Client: The target is hypoxanthine DNA glycosylase from Methanosarcina acetivorans, and the binder is a 76-residue minibinder.

Target sequence: MIKRGFPAVLDENTEILILGSLPSDESIRKQQYYGNPGNDFWRLVGHAIGENLQDMAYEKKLKTLKHNRIGLWDVFKAGSREGSQDSKIGDEEINDFSGLKEMVPKLRLICFNGRKAGEYEPLLRGMGYETKVLPSSSGANRRFSKNRESEWEAVFRH

Starting binder sequence: NELERRYERLRRGVQRNARQLASEDLQVLRTLMEDIEMAMGRGDSRRIRTLNGVLAQQLRLAVRRAERRAAAAAAQ

Here is the predicted structure of the unmutated complex.
């Protein structure tokens, strides 16, 4: 089954863009970034910026991210995936990032959420951006990355 | 091997088109090529395969942009 990513959530004031790979099935059903309740994304970012994002309604989550100059997108525009595992993504079509400098002139850091998205770091680095690969926010990664909370927190300081 | 041969074809494709490509596009292609060459030096086959795919896509996009510029200039 071919699955499609969501439109970018960003504006002219975005300073940090977080790129995942492709939405999970639950996120697609809800039409929400990181809609799977087992995913720790909202908790991790919320803790890092001092907001209780996890408990907000989705529209307020997005407003709060934008207020904190944080954007969301994915590396893939489309792809096939069996279940929600990033390792099963095939038939990839990559989003076109060539317009980022015009859309988000204040962007200073692109973070990749997990290793699958992080494989594409050279593309964004080649466009001149500072980049960082973060340990995945997936609940499956919770036990395997002892420094996950601190690495996510460090991105949003200052 | 097959991954290295694909890279060589892509590298030659970049070279053949270099004069017509936008400088920004060429810089992206060069960065990808550098990362692929480093991955080849380490024997990282999965990374080579992924980045070959990215290089191929970015080359096609860069060429299409160059062709549109040339067509637009000819129409004026």

Where do they meet?

Consultant: Binder helices 2 and 3 lie across a helical patch of the target, where Y120, P122, L123 and M127 offer a largely nonpolar surface beside acidic E119. A target loop carrying I94 borders it. All structures and binding effects here are computed and would need confirming by experiment.

Client: Is the first trial, Q57M, bad news for binding?

Consultant: Neither good nor bad, by prediction. On helix 3, the binder's Q57 rests against target I94, while methionine lies against target D91 instead. One loop contact replaces another, and the starting design remains the parent sequence.

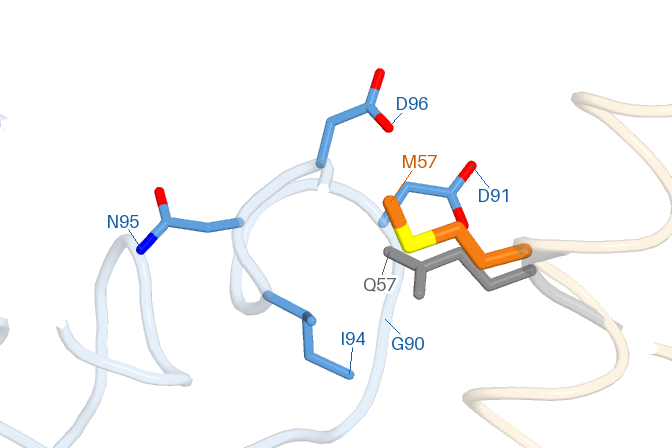
Q57M is shown near target D91 and I94, with the old side chain gray, the new one orange and target residues blue. These views use one predicted model apiece and draw its polar contacts as dashes; only those that persist from model to model count as bonds in the text.

Client: Does V54M+Q57W give better affinity than the parent sequence?

Consultant: No, far poorer predicted affinity. The binder's V54, on helix 3, normally meets target Y120 and L123, and its Q57 meets target I94. The variant cannot be placed reliably. Two larger side chains may crowd the interface, but neither can be blamed alone.

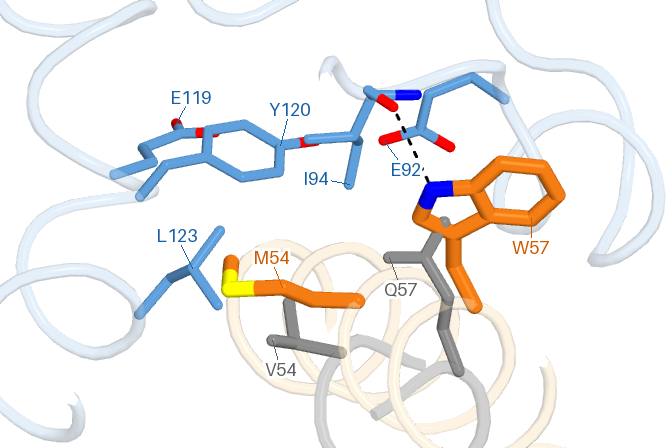
V54M+Q57W is shown with target I94, Y120 and L123.

Client: In which direction does L32W+T50K push binding?

Consultant: Sharply downward, in the prediction. L32 on binder helix 2 ordinarily touches target P122, and T50 on helix 3 touches target Y120. Added bulk or charge could disturb that fit, but there is no dependable arrangement to show how.

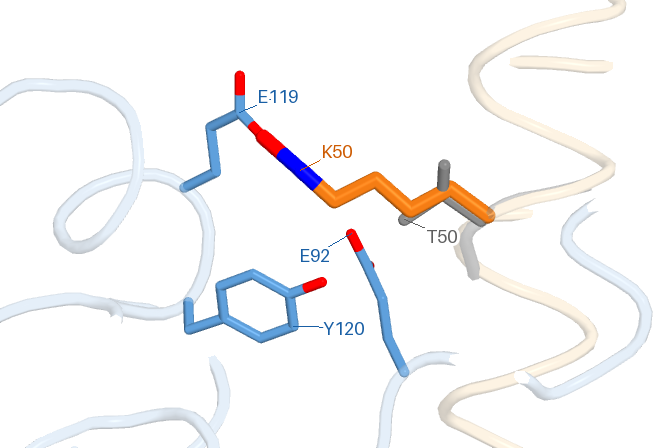
T50K is shown near target E92, E119 and Y120, with the old binder overlaid on the new pose.

Client: Is N1S+Q27R an upgrade or a downgrade?

Consultant: Neither; a predicted sideways move. Binder position 1 has no lasting contact either way, and position 27 on helix 2 only grazes target G126 with either side chain. Elsewhere, new contacts with target S87 and I89 accompany a lost salt bridge to E119.

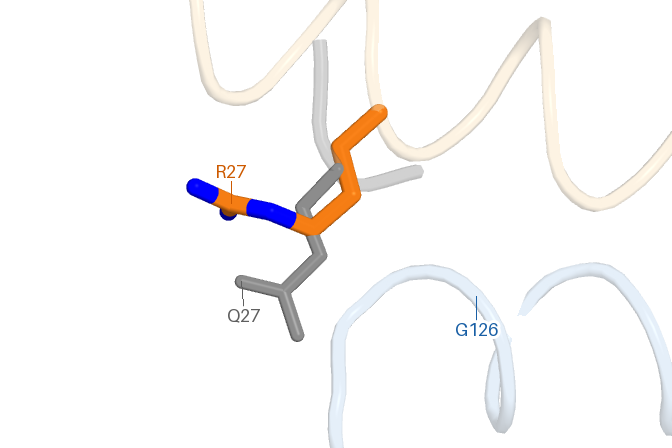
Q27R is shown beside target G126.

Client: Would I regret ordering V28H+R46Q?

Consultant: Not really; predicted binding is about unchanged. Binder position 28, on helix 2, moves from target M127 to G126 as the binder shifts. On helix 3, glutamine gives up R46's salt bridge to target E119 but also removes a positive charge near target K116, so those effects may cancel. The parent sequence stays.

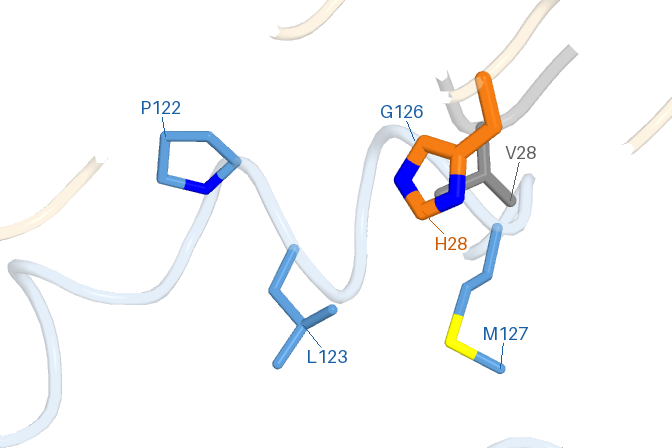
V28H is shown with target G126 and M127.

Client: How would you describe the impact of T31S+V54A?

Consultant: Strongly positive, by prediction. Binder T31 on helix 2 leans on target G126, whereas serine hydrogen-bonds to the backbone of target P122. Alanine at binder position 54 keeps target Y120 and releases L123, which binder L32 now reaches. The smaller side chains may let the helices settle better, despite a lost salt bridge between binder D35 and target R125. The credit cannot be divided, and both edits enter the parent sequence.

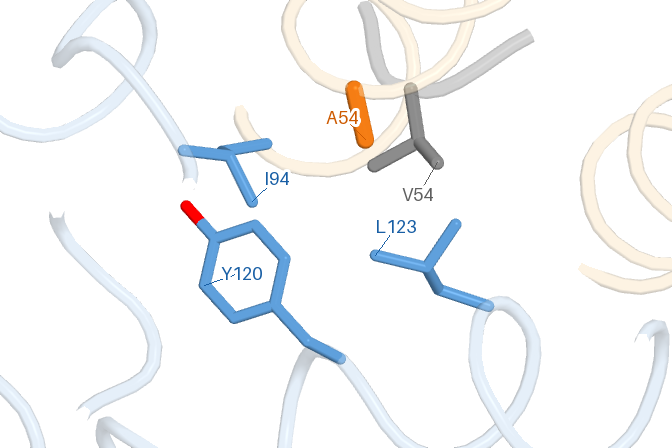
V54A is shown with target I94, Y120 and L123.

Client: Is R47N+A54V bad news for binding?

Consultant: Yes, mildly, as modelled. On binder helix 3, asparagine loses R47's faint contact with target E119 and P122. Valine reaches target I94 and L123 as well as Y120, but binder S31 loses its hydrogen bond. Extra contact at one position may cost contact elsewhere, and neither edit is kept.

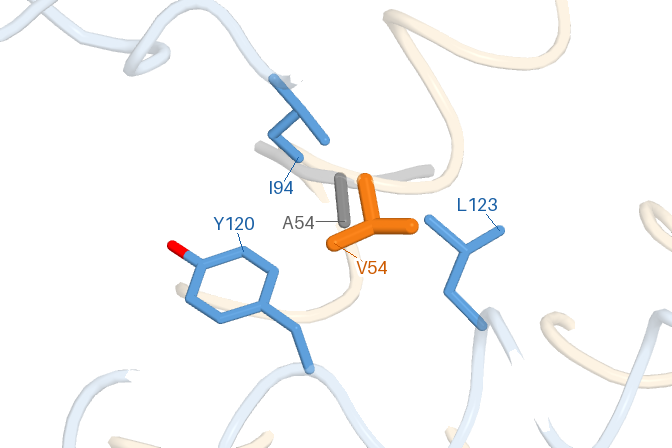
A54V is shown among target I94, Y120 and L123.

Client: Does T50I+L61R improve on the parent sequence's affinity?

Consultant: Yes, predicted affinity is better. Isoleucine gives up binder T50's hydrogen bond to target E119, still lies against E119 and Y120, and adds target I89, a suitable partner for a nonpolar branch. Further along helix 3, binder L61 only brushes target D96, while arginine rests on it and hydrogen-bonds to the backbone of target I94 and N95. Either edit could be responsible, and both are carried forward.

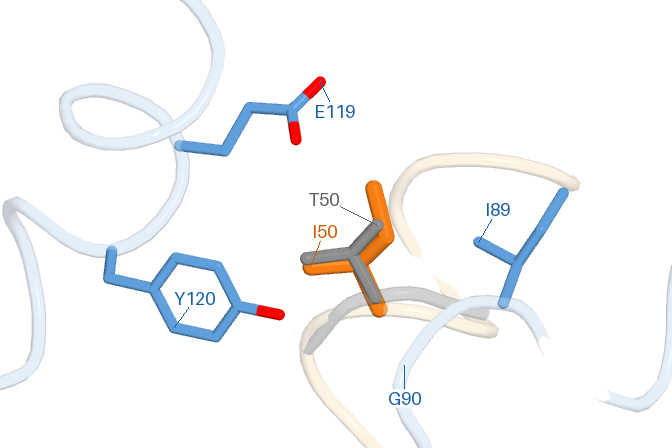
T50I is shown with target I89, E119 and Y120.

Client: Which way does R46N push binding?

Consultant: Nowhere much; computed binding stays put. The binder loses R46's salt bridge to target E119, and asparagine finds no steady partner. That bridge appears dispensable, perhaps because water competes for exposed charges. The parent sequence keeps R46.

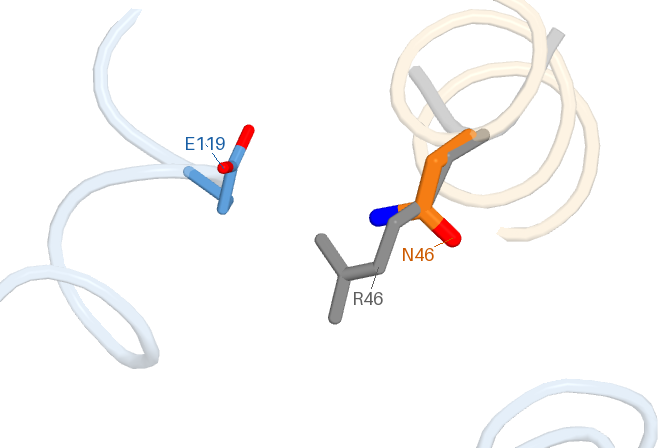
R46N is shown near target E119.

Client: For binding, is R61S an upgrade or a downgrade?

Consultant: A slight predicted upgrade. Serine surrenders the arginine's backbone hydrogen bonds and only skims target D96, and binder S31 loses its hydrogen bond too. Meanwhile R6 on binder helix 1 gains a salt bridge to target D91, and binder R46 meets target I89. The benefit may come from these indirect changes. S61 joins the parent sequence.

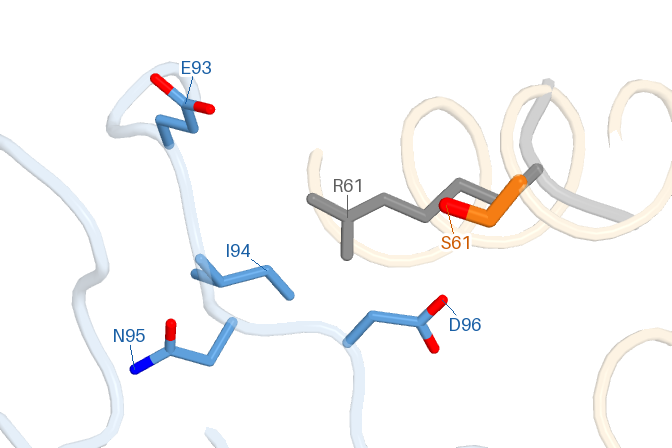
R61S is shown beside target I94, N95 and D96.

Client: Is R49M something I'd regret ordering?

Consultant: Not really; expected binding is much the same. R49 on binder helix 3 hardly reaches target I89 and G90. Methionine settles against I89, but binder R46 and I50 lose their contacts with it, which looks like an even exchange. The edit is left out.

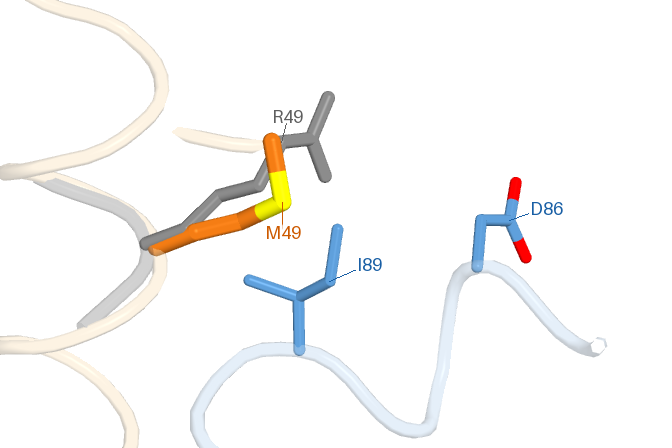
R49M is shown with target D86 and I89.

Client: What is the impact of I50R+S61G?

Consultant: Strongly negative, as computed. Binder I50 sits against target I89, E119 and Y120. Arginine forms a salt bridge to E119 and a hydrogen bond to the backbone of target S87, but leaves I89 and Y120 and approaches the target's positive K116. Glycine at binder position 61 has no steady contact and generally destabilizes helices. The binder shifts, and its R6 and R46 salt bridges disappear. Either edit could do the damage, and both are dropped.

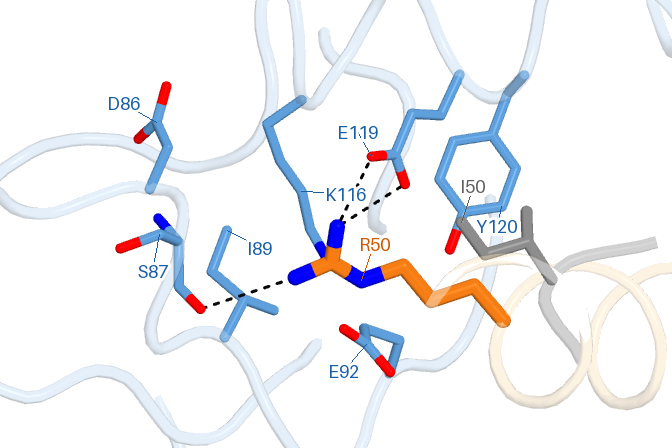
I50R is shown with target S87, I89, K116, E119 and Y120.

Client: Does A54Y+S61N spell bad news for binding?

Consultant: Yes, very bad news in the prediction. In the parent sequence, A54 sits against target Y120 and S61 is at the fringe, by target D96. The variant has no trustworthy placement. A rigid tyrosine ring may not fit beside Y120, though the asparagine's part cannot be separated out.

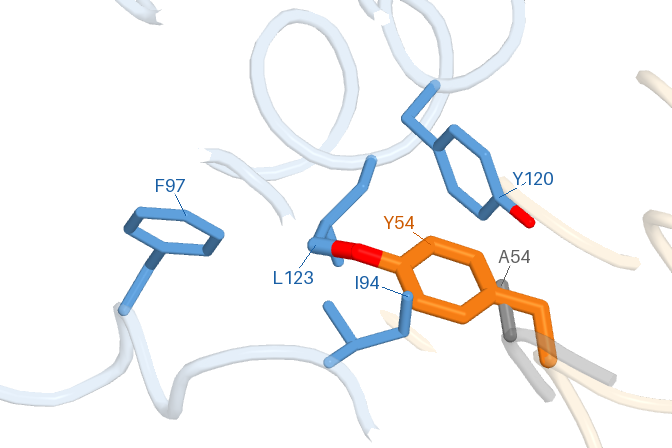
A54Y is shown with target I94, F97, Y120 and L123.

Client: Does L51N give better affinity than the parent sequence?

Consultant: No, poorer predicted affinity. L51 on binder helix 3 covers the nonpolar ring of target P122, whereas polar asparagine makes only glancing contact with it and target E119. Binder A54 also loses target Y120. New contacts from binder R47, including a salt bridge to E119, apparently cannot make up for the lost nonpolar packing, so leucine stays.

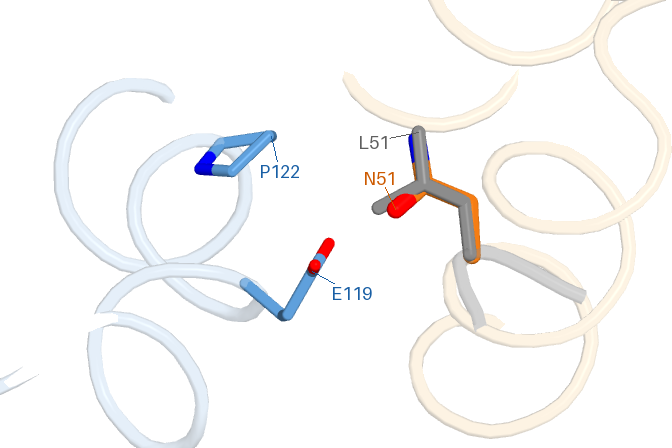
L51N is shown beside target E119 and P122.

Client: In which direction does A54M move binding?

Consultant: Nowhere; modelled binding holds about level. Methionine keeps alanine's contact with target Y120 and adds L123. Binder position 54 therefore need not be tiny, perhaps because a flexible chain can bend to fit. The parent sequence keeps alanine.

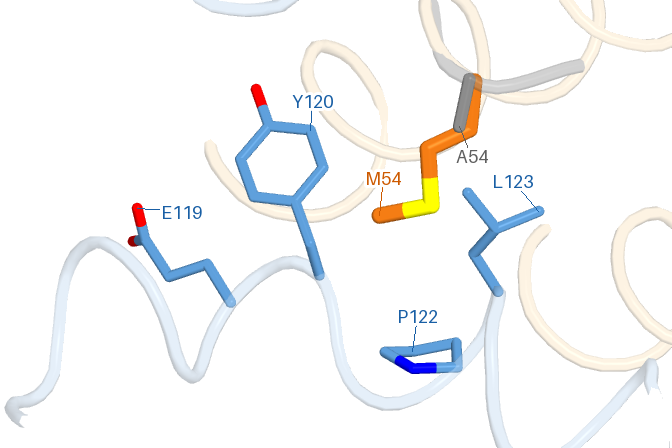
A54M is shown with target Y120, P122 and L123.

Client: Which design comes out best overall?

Consultant: The one carrying T31S+T50I+V54A+L61S, which is predicted to bind far better than the start and has a confidently modelled interface.

Final sequence: NELERRYERLRRGVQRNARQLASEDLQVLRSLMEDIEMAMGRGDSRRIRILNGALAQQLRSAVRRAERRAAAAAAQ

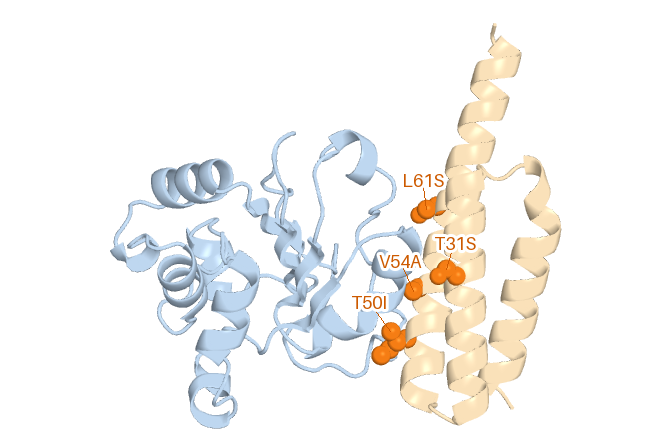
The whole final complex shows the target in pale blue and the binder in pale orange, with side chains that differ from the start as orange spheres.

Client: What does this target want from a binder?

Consultant: The predictions favor a nonpolar core. On helix 3, binder I50 meets target I89, E119 and Y120, binder L51 covers target P122, and binder A54 meets target Y120. On helix 2, binder V28 and L32 cover target M127 and L123. L51 has the clearest individual support, while the largest gain comes with serine at 31 and alanine at 54 together.

Around that core, polar side chains suit the target's acidic loop. Binder R6 and R65 pair with target D91 and D96, and binder Q57 hydrogen-bonds to the backbone of target E92 and I94. Not every such bond matters, since binder R46 is replaceable and serine does slightly better than arginine at 61.

The predictions argue against a polar replacement for binder L51. Less certainly, because these edits come in pairs, they also disfavor large aromatic rings at binder positions 32, 54 and 57, positive charge at 50, and glycine at 61.